A histidine in a loop, next to a phenylalanine, marks one edge of the binding site on this bacterial ApeI dehydratase-like domain-containing protein. The site runs from there across short helices to a set of strands, and a 94-residue helical minibinder lies over it. All structures and binding outcomes here come from computation, and none has been measured.

Target: MNMLDSIAAARISGPHATANGSHVFEFRFPASDPTFAGHFPLRPLLPGVFQLEITRAAAEMVVNHPLEVREITKAKFLRPIIPDETLRVELKLSEKADMIQARANFSVTGQAAGETILQMTRKP

Starting binder: MSEEEKLTPEELDRFIEEMLEEMPLIVKWMEYFGDRGLKSARLVIARKIKPPSISFEEFRDLLIGLFNLPEEDEEVRKGLKKLYKKLKEAKQRR

Here is the predicted structure of the unmutated complex.
């Protein structure tokens, strides 16, 4: 099971549209997930790369089209994410010409855990 | 102003090769991340690592966070220092 399979399996809710036009998702990665058994078994923390790929995957679900990441203009990892925490993701999308910008705010129990901004285009 | 500070694509490829050489424990993450995760990691590195201005602390914290590196591990500590030194020296020689 690779990282993309782990992200798909970890989604427990969403997309849920909000009144302000954003979309909310929740993810939970169980302690049994291969990411936690890897090279550092005594450090069961979700690598920051997961927040980037969650953002792309969530954006693809809302756009309903494969997306190619062209640039990552923000990546802040504010808090470690450990197994079995509910990771809330609020996704805001905007589109100018062919570019789709995705801003994702990650939180655990109301505490900010990270922020990403991706610039993407639809794949042919 | 900020574009001249960025790694070129060739410099980024070299940096990633050197990262894997200095911290081979990352190779397992690269296999797990797959092509899409690797591209995302590469794009963050390209955006955030601006060799003239990035401090060692910023550099270290970025890589630790991105890959969940054990900062107390001696291989990681030495690898980060060596990689940072190479990054700074390569830009001076450009």
């Amino acid at each position: 099971m690779n990282m993309l399979d782990s992200i798909a399996a970890a989604r427990i809710s969403g997309p849920h549209a909000t009144a302000n036009g954003s979309h909310v998702f929740e993810f939970r990665f169980p302690a049994s997930d291969p990411t936690f058994a890897g090279h550092f078994p005594l450090r069961p923390l979700l690598p920051g790369v997961f927040q980037l790929e969650i953002t792309r995957a969530a954006a693809e679900m809302v756009v309903n089209h494969p997306l190619e990441v062209r640039e990552i203009t923000k990546a802040k990892f504010l808090r470690p994410i450990i197994p079995d925490e509910t990771l809330r993701v609020e996704l805001k999308l905007s589109e100018k010409a062919d570019m789709i910008q995705a801003r994702a705010n990650f939180s655990v129990t109301g505490q900010a855990a990270g922020e990403t901004i991706l610039q993407m285009t639809r794949k042919p | 102003m900020s574009e001249e500070e960025k790694l070129t694509p060739e410099e980024l490829d070299r940096f990633i090769e050197e990262m894997l050489e200095e911290m081979p424990l990352i190779v397992k993450w690269m296999e797990y991340f797959g092509d899409r995760g690797l591209k995302s990691a590469r794009l963050v590195i390209a955006r955030k690592i601006k060799p003239p201005s990035i401090s060692f602390e910023e550099f270290r914290d970025l890589l630790i966070g991105l890959f969940n590196l054990p900062e107390e591990d001696e291989e990681v500590r030495k690898g980060l220092k060596k990689l940072y030194k190479k990054l700074k020296e390569a830009k001076q020689r450009r």

The first round makes P70E and E72A in a binder loop, where P70 rests on target F40 and R43, and E72 forms a salt bridge with R43. The pair is expected to weaken binding. E70 takes over the salt bridge and A72 makes no steady contact, but binder N68 and R47 lose hydrogen bonds to the target backbone. The proline's rigidity may have helped position the loop.

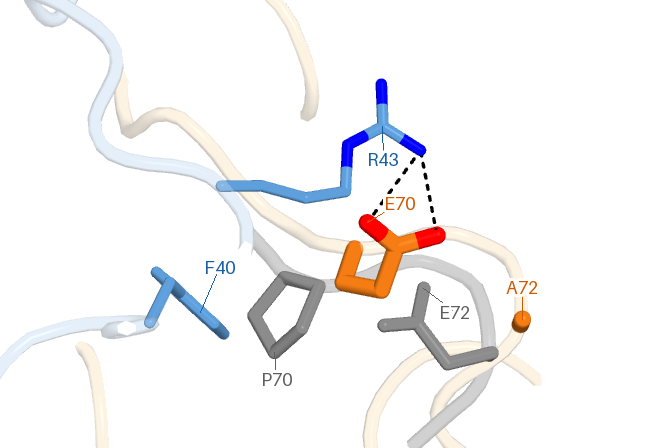
P70E and E72A near target F40 and R43, with old side chains gray, new ones orange and target residues blue. Here and below, any dashes link polar atoms that lie close in one sampled model; the discussion ignores those that don't recur across predictions.

Next come L43R and L66Y. Binder L43, in helix 3, packs against target V69, R70 and I72, while L66, in helix 4, touches target V49 and F77 and hydrogen-bonds backbone to backbone with G48 and V49. After these mutations, the binder shows a large predicted loss in affinity. No reliable pose emerges, though added charge or bulk could plausibly disrupt these largely nonpolar contacts.

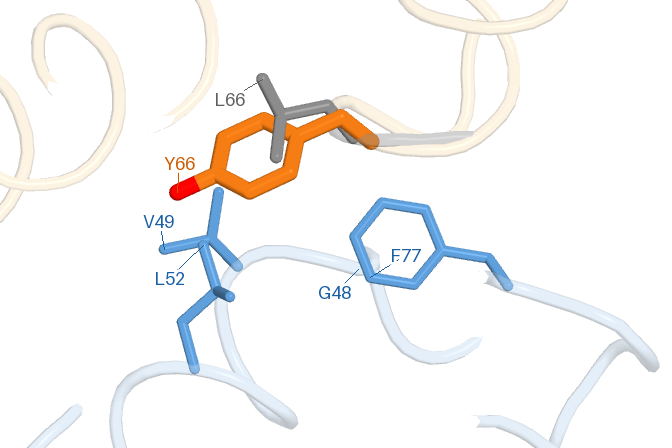
L66Y laid onto the earlier design's pose, with target G48, V49, L52 and F77.

The third round examines R36F and E72P. Binder R36, in helix 3, lies against target L4 and R56, close to the positive charges of R56 and K123, and E72 pairs with target R43. Modelled binding is greatly diminished, and the binder cannot be placed with confidence. Relieving charge repulsion is evidently not enough here, though either mutation could be responsible.

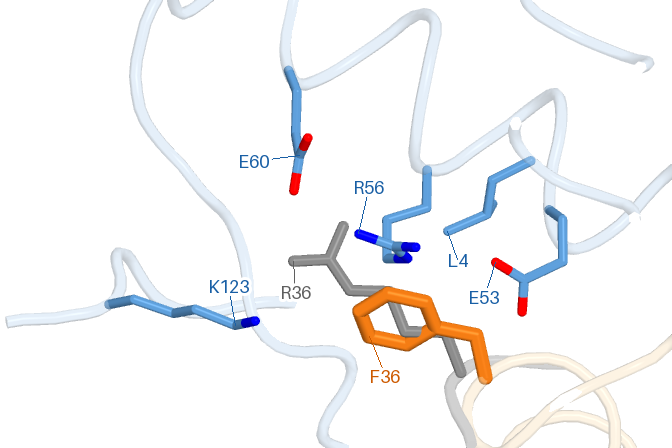
R36F with target L4, E53, R56, E60 and K123.

L43Q and K48P both fall in helix 3, replacing the leucine on the target's strands and a lysine that grazes target A75. This variant is predicted to be a much worse binder than the working design. Q43 retains only target I72, and binder K39 loses its hydrogen bond to the backbone of target V69. Position 43 probably prefers a nonpolar side chain, but proline may also distort the helix.

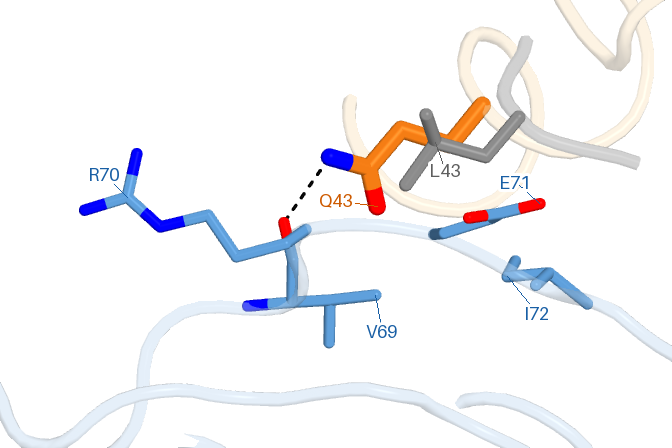
L43Q with target V69, R70, E71 and I72.

G37E and P70G change a helix 3 glycine that brushes target M3, V49 and E53, and the loop proline on target F40 and R43. Together they sharply weaken predicted binding. E37 presses against target M3 and E53, setting acid beside acid, and binder S40 loses its hydrogen bond to E53. G70 gives up F40. Repulsion and a looser loop may both contribute.

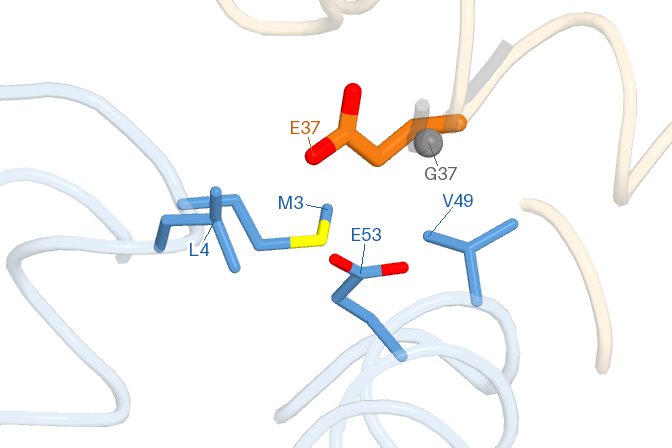
G37E with target M3, L4, V49 and E53.

In round six it is V44I and L66I that are evaluated. Binder V44, in helix 3, packs on target L52, I72 and A75, and L66 on target V49 and F77. The result is a looser binder in the model. I44 now reaches V49 and F77, whereas I66 loses both, along with the backbone bond to V49. Isoleucine, branched close to the backbone, may fit position 66 less well than leucine.

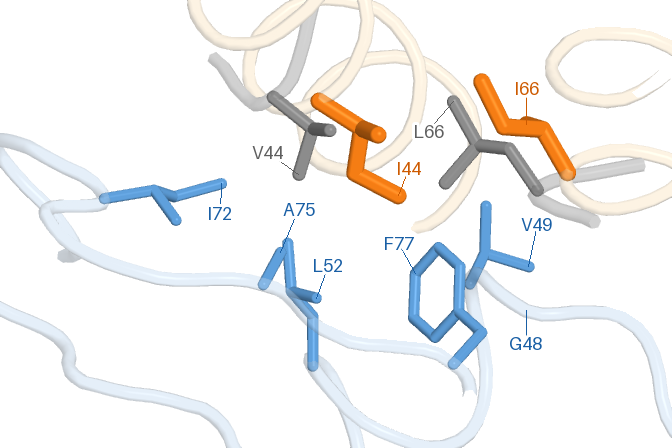
V44I and L66I with target G48, V49, L52, I72, A75 and F77.

Binder L25, in helix 2, rests on target H39 and F40, and loop residue L69 hydrogen-bonds through its backbone to target R43. Making L25F and L69Q is expected to weaken binding. F25 keeps the same partners, but binder W29 loses target F40, and neither Q69 nor N68 holds its bond to R43. The larger ring may crowd W29, or the loop may shift.

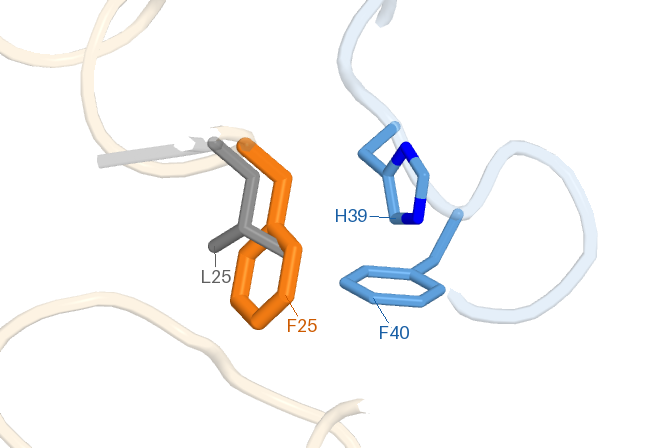
L25F with target H39 and F40.

Round eight pairs S40L with L62F. Binder S40, in helix 3, touches target L52 and hydrogen-bonds to E53, while L62, in helix 4, has no steady contact. After these mutations, the binder shows a predicted gain in affinity, and both enter the working design. L40 spans target L52, E53 and V69, F62 just reaches target F77, and binder R36 gains a salt bridge with E53. Leucine plausibly fills nonpolar space while freeing E53 for the arginine, although its share of the gain is not isolated.

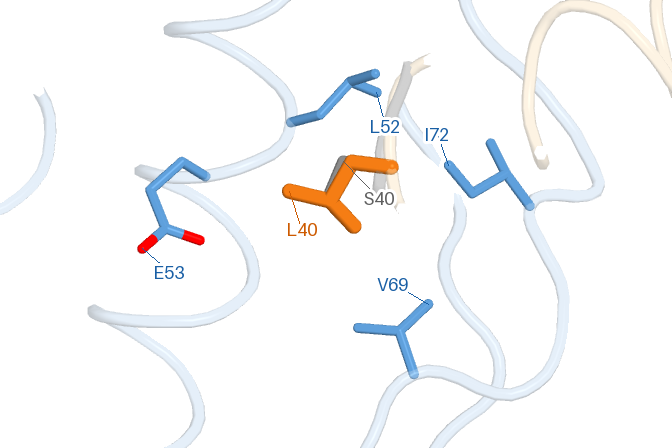
S40L with target L52, E53, V69 and I72.

K39E and F62Y are examined next. Binder K39, in helix 3, has a salt bridge with target E68 and a hydrogen bond to the V69 backbone, and F62 skims target F77. Computed binding is essentially unaffected, so the working design stands. E39 pairs with target R56 but sits near the like charge of E68, while Y62 packs on F77 and hydrogen-bonds to the backbone of target A75. Gains and losses may cancel.

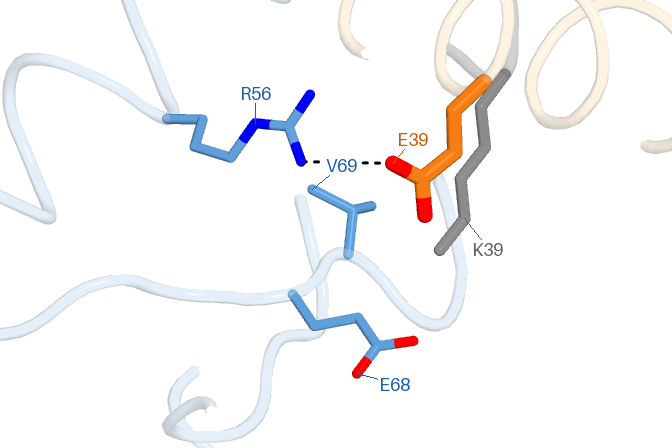
K39E with target R56, E68 and V69.

Y32S and L40Y follow. Binder Y32, in helix 2, nestles among target N2, M3, T35 and F50, hydrogen-bonding to S6, T35 and the M3 backbone, while L40 covers target L52, E53 and V69. The variant looks like a far worse binder in the prediction. S32 keeps only the backbone bond, whereas Y40 adds packing and hydrogen-bonds to target E53 and R56. Losing the ring at 32 is the likelier cause, though Y40 could be too bulky.

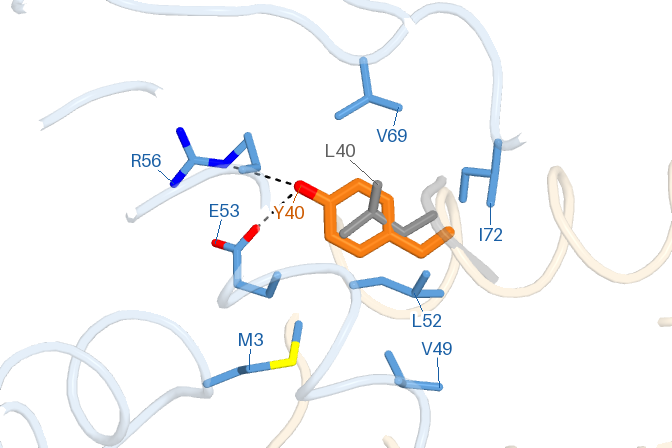
L40Y with target M3, V49, L52, E53, R56, V69 and I72.

K28I and L69R replace a helix 2 lysine that now only grazes target H39 and the loop leucine whose backbone binds target R43. They greatly weaken modelled binding and leave no trustworthy pose. An arginine near R43 might be repelled, but there are no contacts to confirm it.

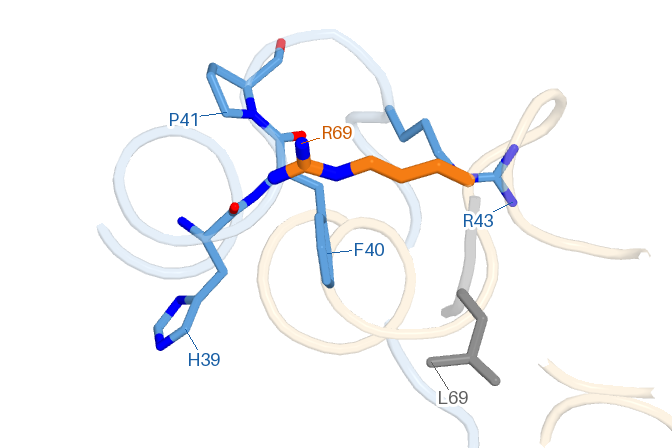
L69R laid onto the earlier design's pose, with target H39, F40, P41 and R43.

In round twelve it is W29N and G37W that are evaluated. Binder W29, in helix 2, covers target T35, H39, F40 and P47, and G37 lightly meets target M3 and V49. The resulting binder is predicted to be looser than the working design. N29 keeps only F40, and W37 adds no real packing. Binder Y32 loses target N2, S6 and its packing on M3, which suggests a displaced helix 2.

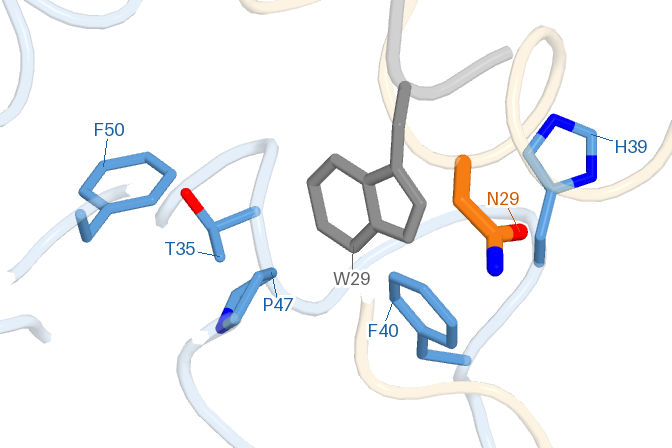
W29N with target T35, H39, F40, P47 and F50.

W29F changes the same tryptophan, together with A41G at a helix 3 alanine in slight contact with target V49. These are expected to weaken binding. F29 holds only target H39, G41 makes no steady contact, and binder Y32 loses its hydrogen bond to target T35. The cost could lie in glycine destabilizing the helix as much as in the smaller ring.

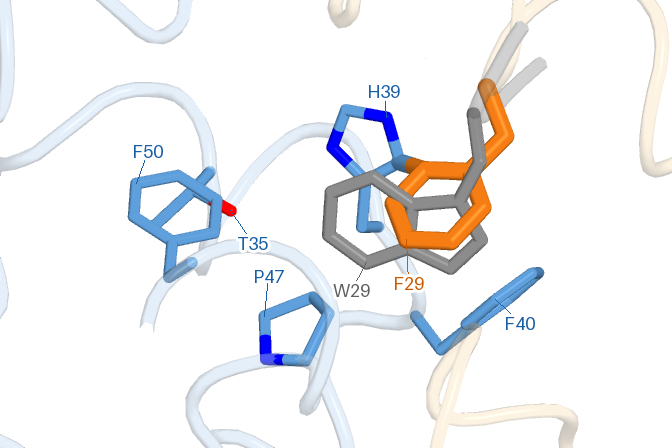
W29F with target T35, H39, F40, P47 and F50.

P70R and E72D return to the binder loop, where P70 sits on target F40 and E72 now only brushes target R43. After them, the binder shows a computed loss in affinity. R70 still packs on F40, D72 has no steady partner, and binder W29 loses target H39. These small changes explain little, though the proline may again matter for loop shape.

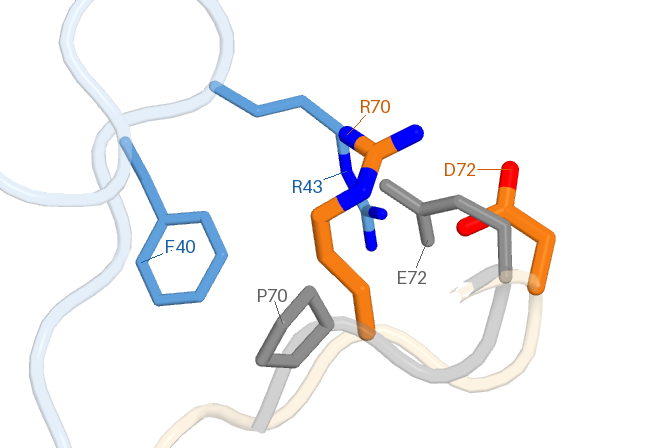
P70R and E72D with target F40 and R43.

Here W29N is examined with V44A, replacing the tryptophan over target T35, H39, F40 and P47 and the valine on target L52 and I72. Predicted binding is enhanced, and both mutations are carried forward. N29 and A44 touch the target only lightly, while binder R36 regains target L4. The contacts do not explain the gain, though smaller side chains may let the helices settle better. W29N is evidently tolerated in this pairing, which casts suspicion on G37W in round twelve.

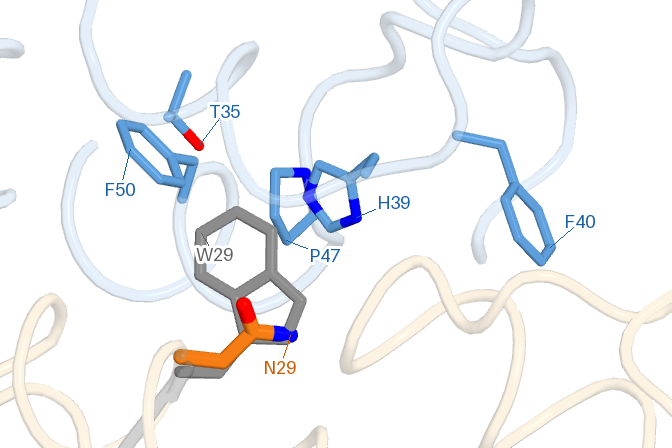
W29N with target T35, H39, F40, P47 and F50.

R47G and N68G remove two more side chains. Binder R47, in helix 3, packs on target I72 and T73 and hydrogen-bonds to the T73 backbone. Loop residue N68 packs on target L45 and P47 and hydrogen-bonds to the L45 backbone. The variant looks like a better binder in the model and becomes the working design. Both glycines make only faint contact, but binder Y32 gains target M1 and a hydrogen bond to the N2 backbone. A slight reseating of the binder may be responsible, and neither mutation can be credited alone.

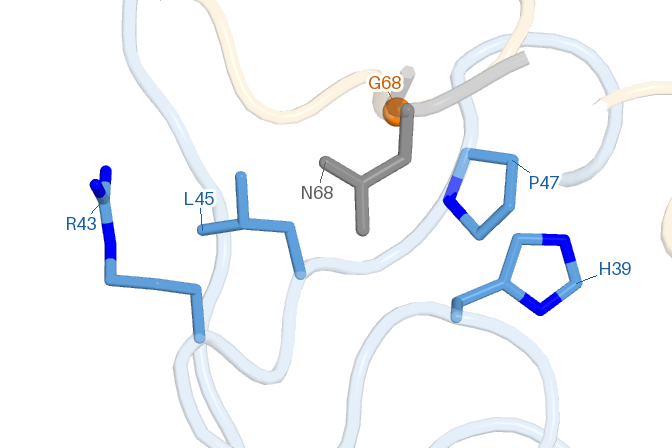
N68G with target H39, R43, L45 and P47.

This design, carrying W29N, S40L, V44A, R47G, L62F and N68G, is the best overall. It is predicted to bind far better than the starting binder, with a confidently modelled interface.

Final binder: MSEEEKLTPEELDRFIEEMLEEMPLIVKNMEYFGDRGLKLARLAIAGKIKPPSISFEEFRDFLIGLFGLPEEDEEVRKGLKKLYKKLKEAKQRR

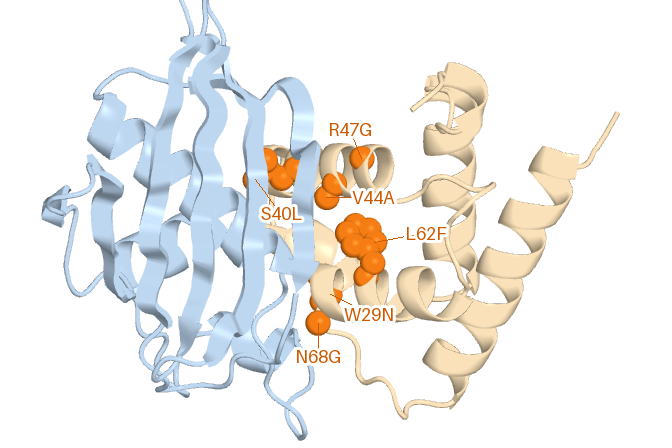
The final complex, with the target pale blue, the binder pale orange and side chains that differ from the start as orange spheres.

The predictions favor a tyrosine at binder position 32, set between the target's N-terminus and T35 and F50, with F33 alongside on target P47, V49 and F50. They favor leucines at binder 40 and 43 over target L52, V69 and I72, an aromatic ring at 62 against target F77, and leucine at 66, whose backbone joins that of G65 in binding target G48. Around this core, binder R36, K39 and E72 pair with target E53, E68 and R43. Binder L25 and P70 rest on target F40, and N29 hydrogen-bonds to H39.

Small side chains suffice at binder 44, 47 and 68, and extra contacts do not guarantee better predicted binding. Since every mutation came with a partner, the warnings are provisional. The predictions disfavor charge or bulk at binder 37, polar residues at 43, loss of the ring at 32, and replacement of L66, L69 or P70.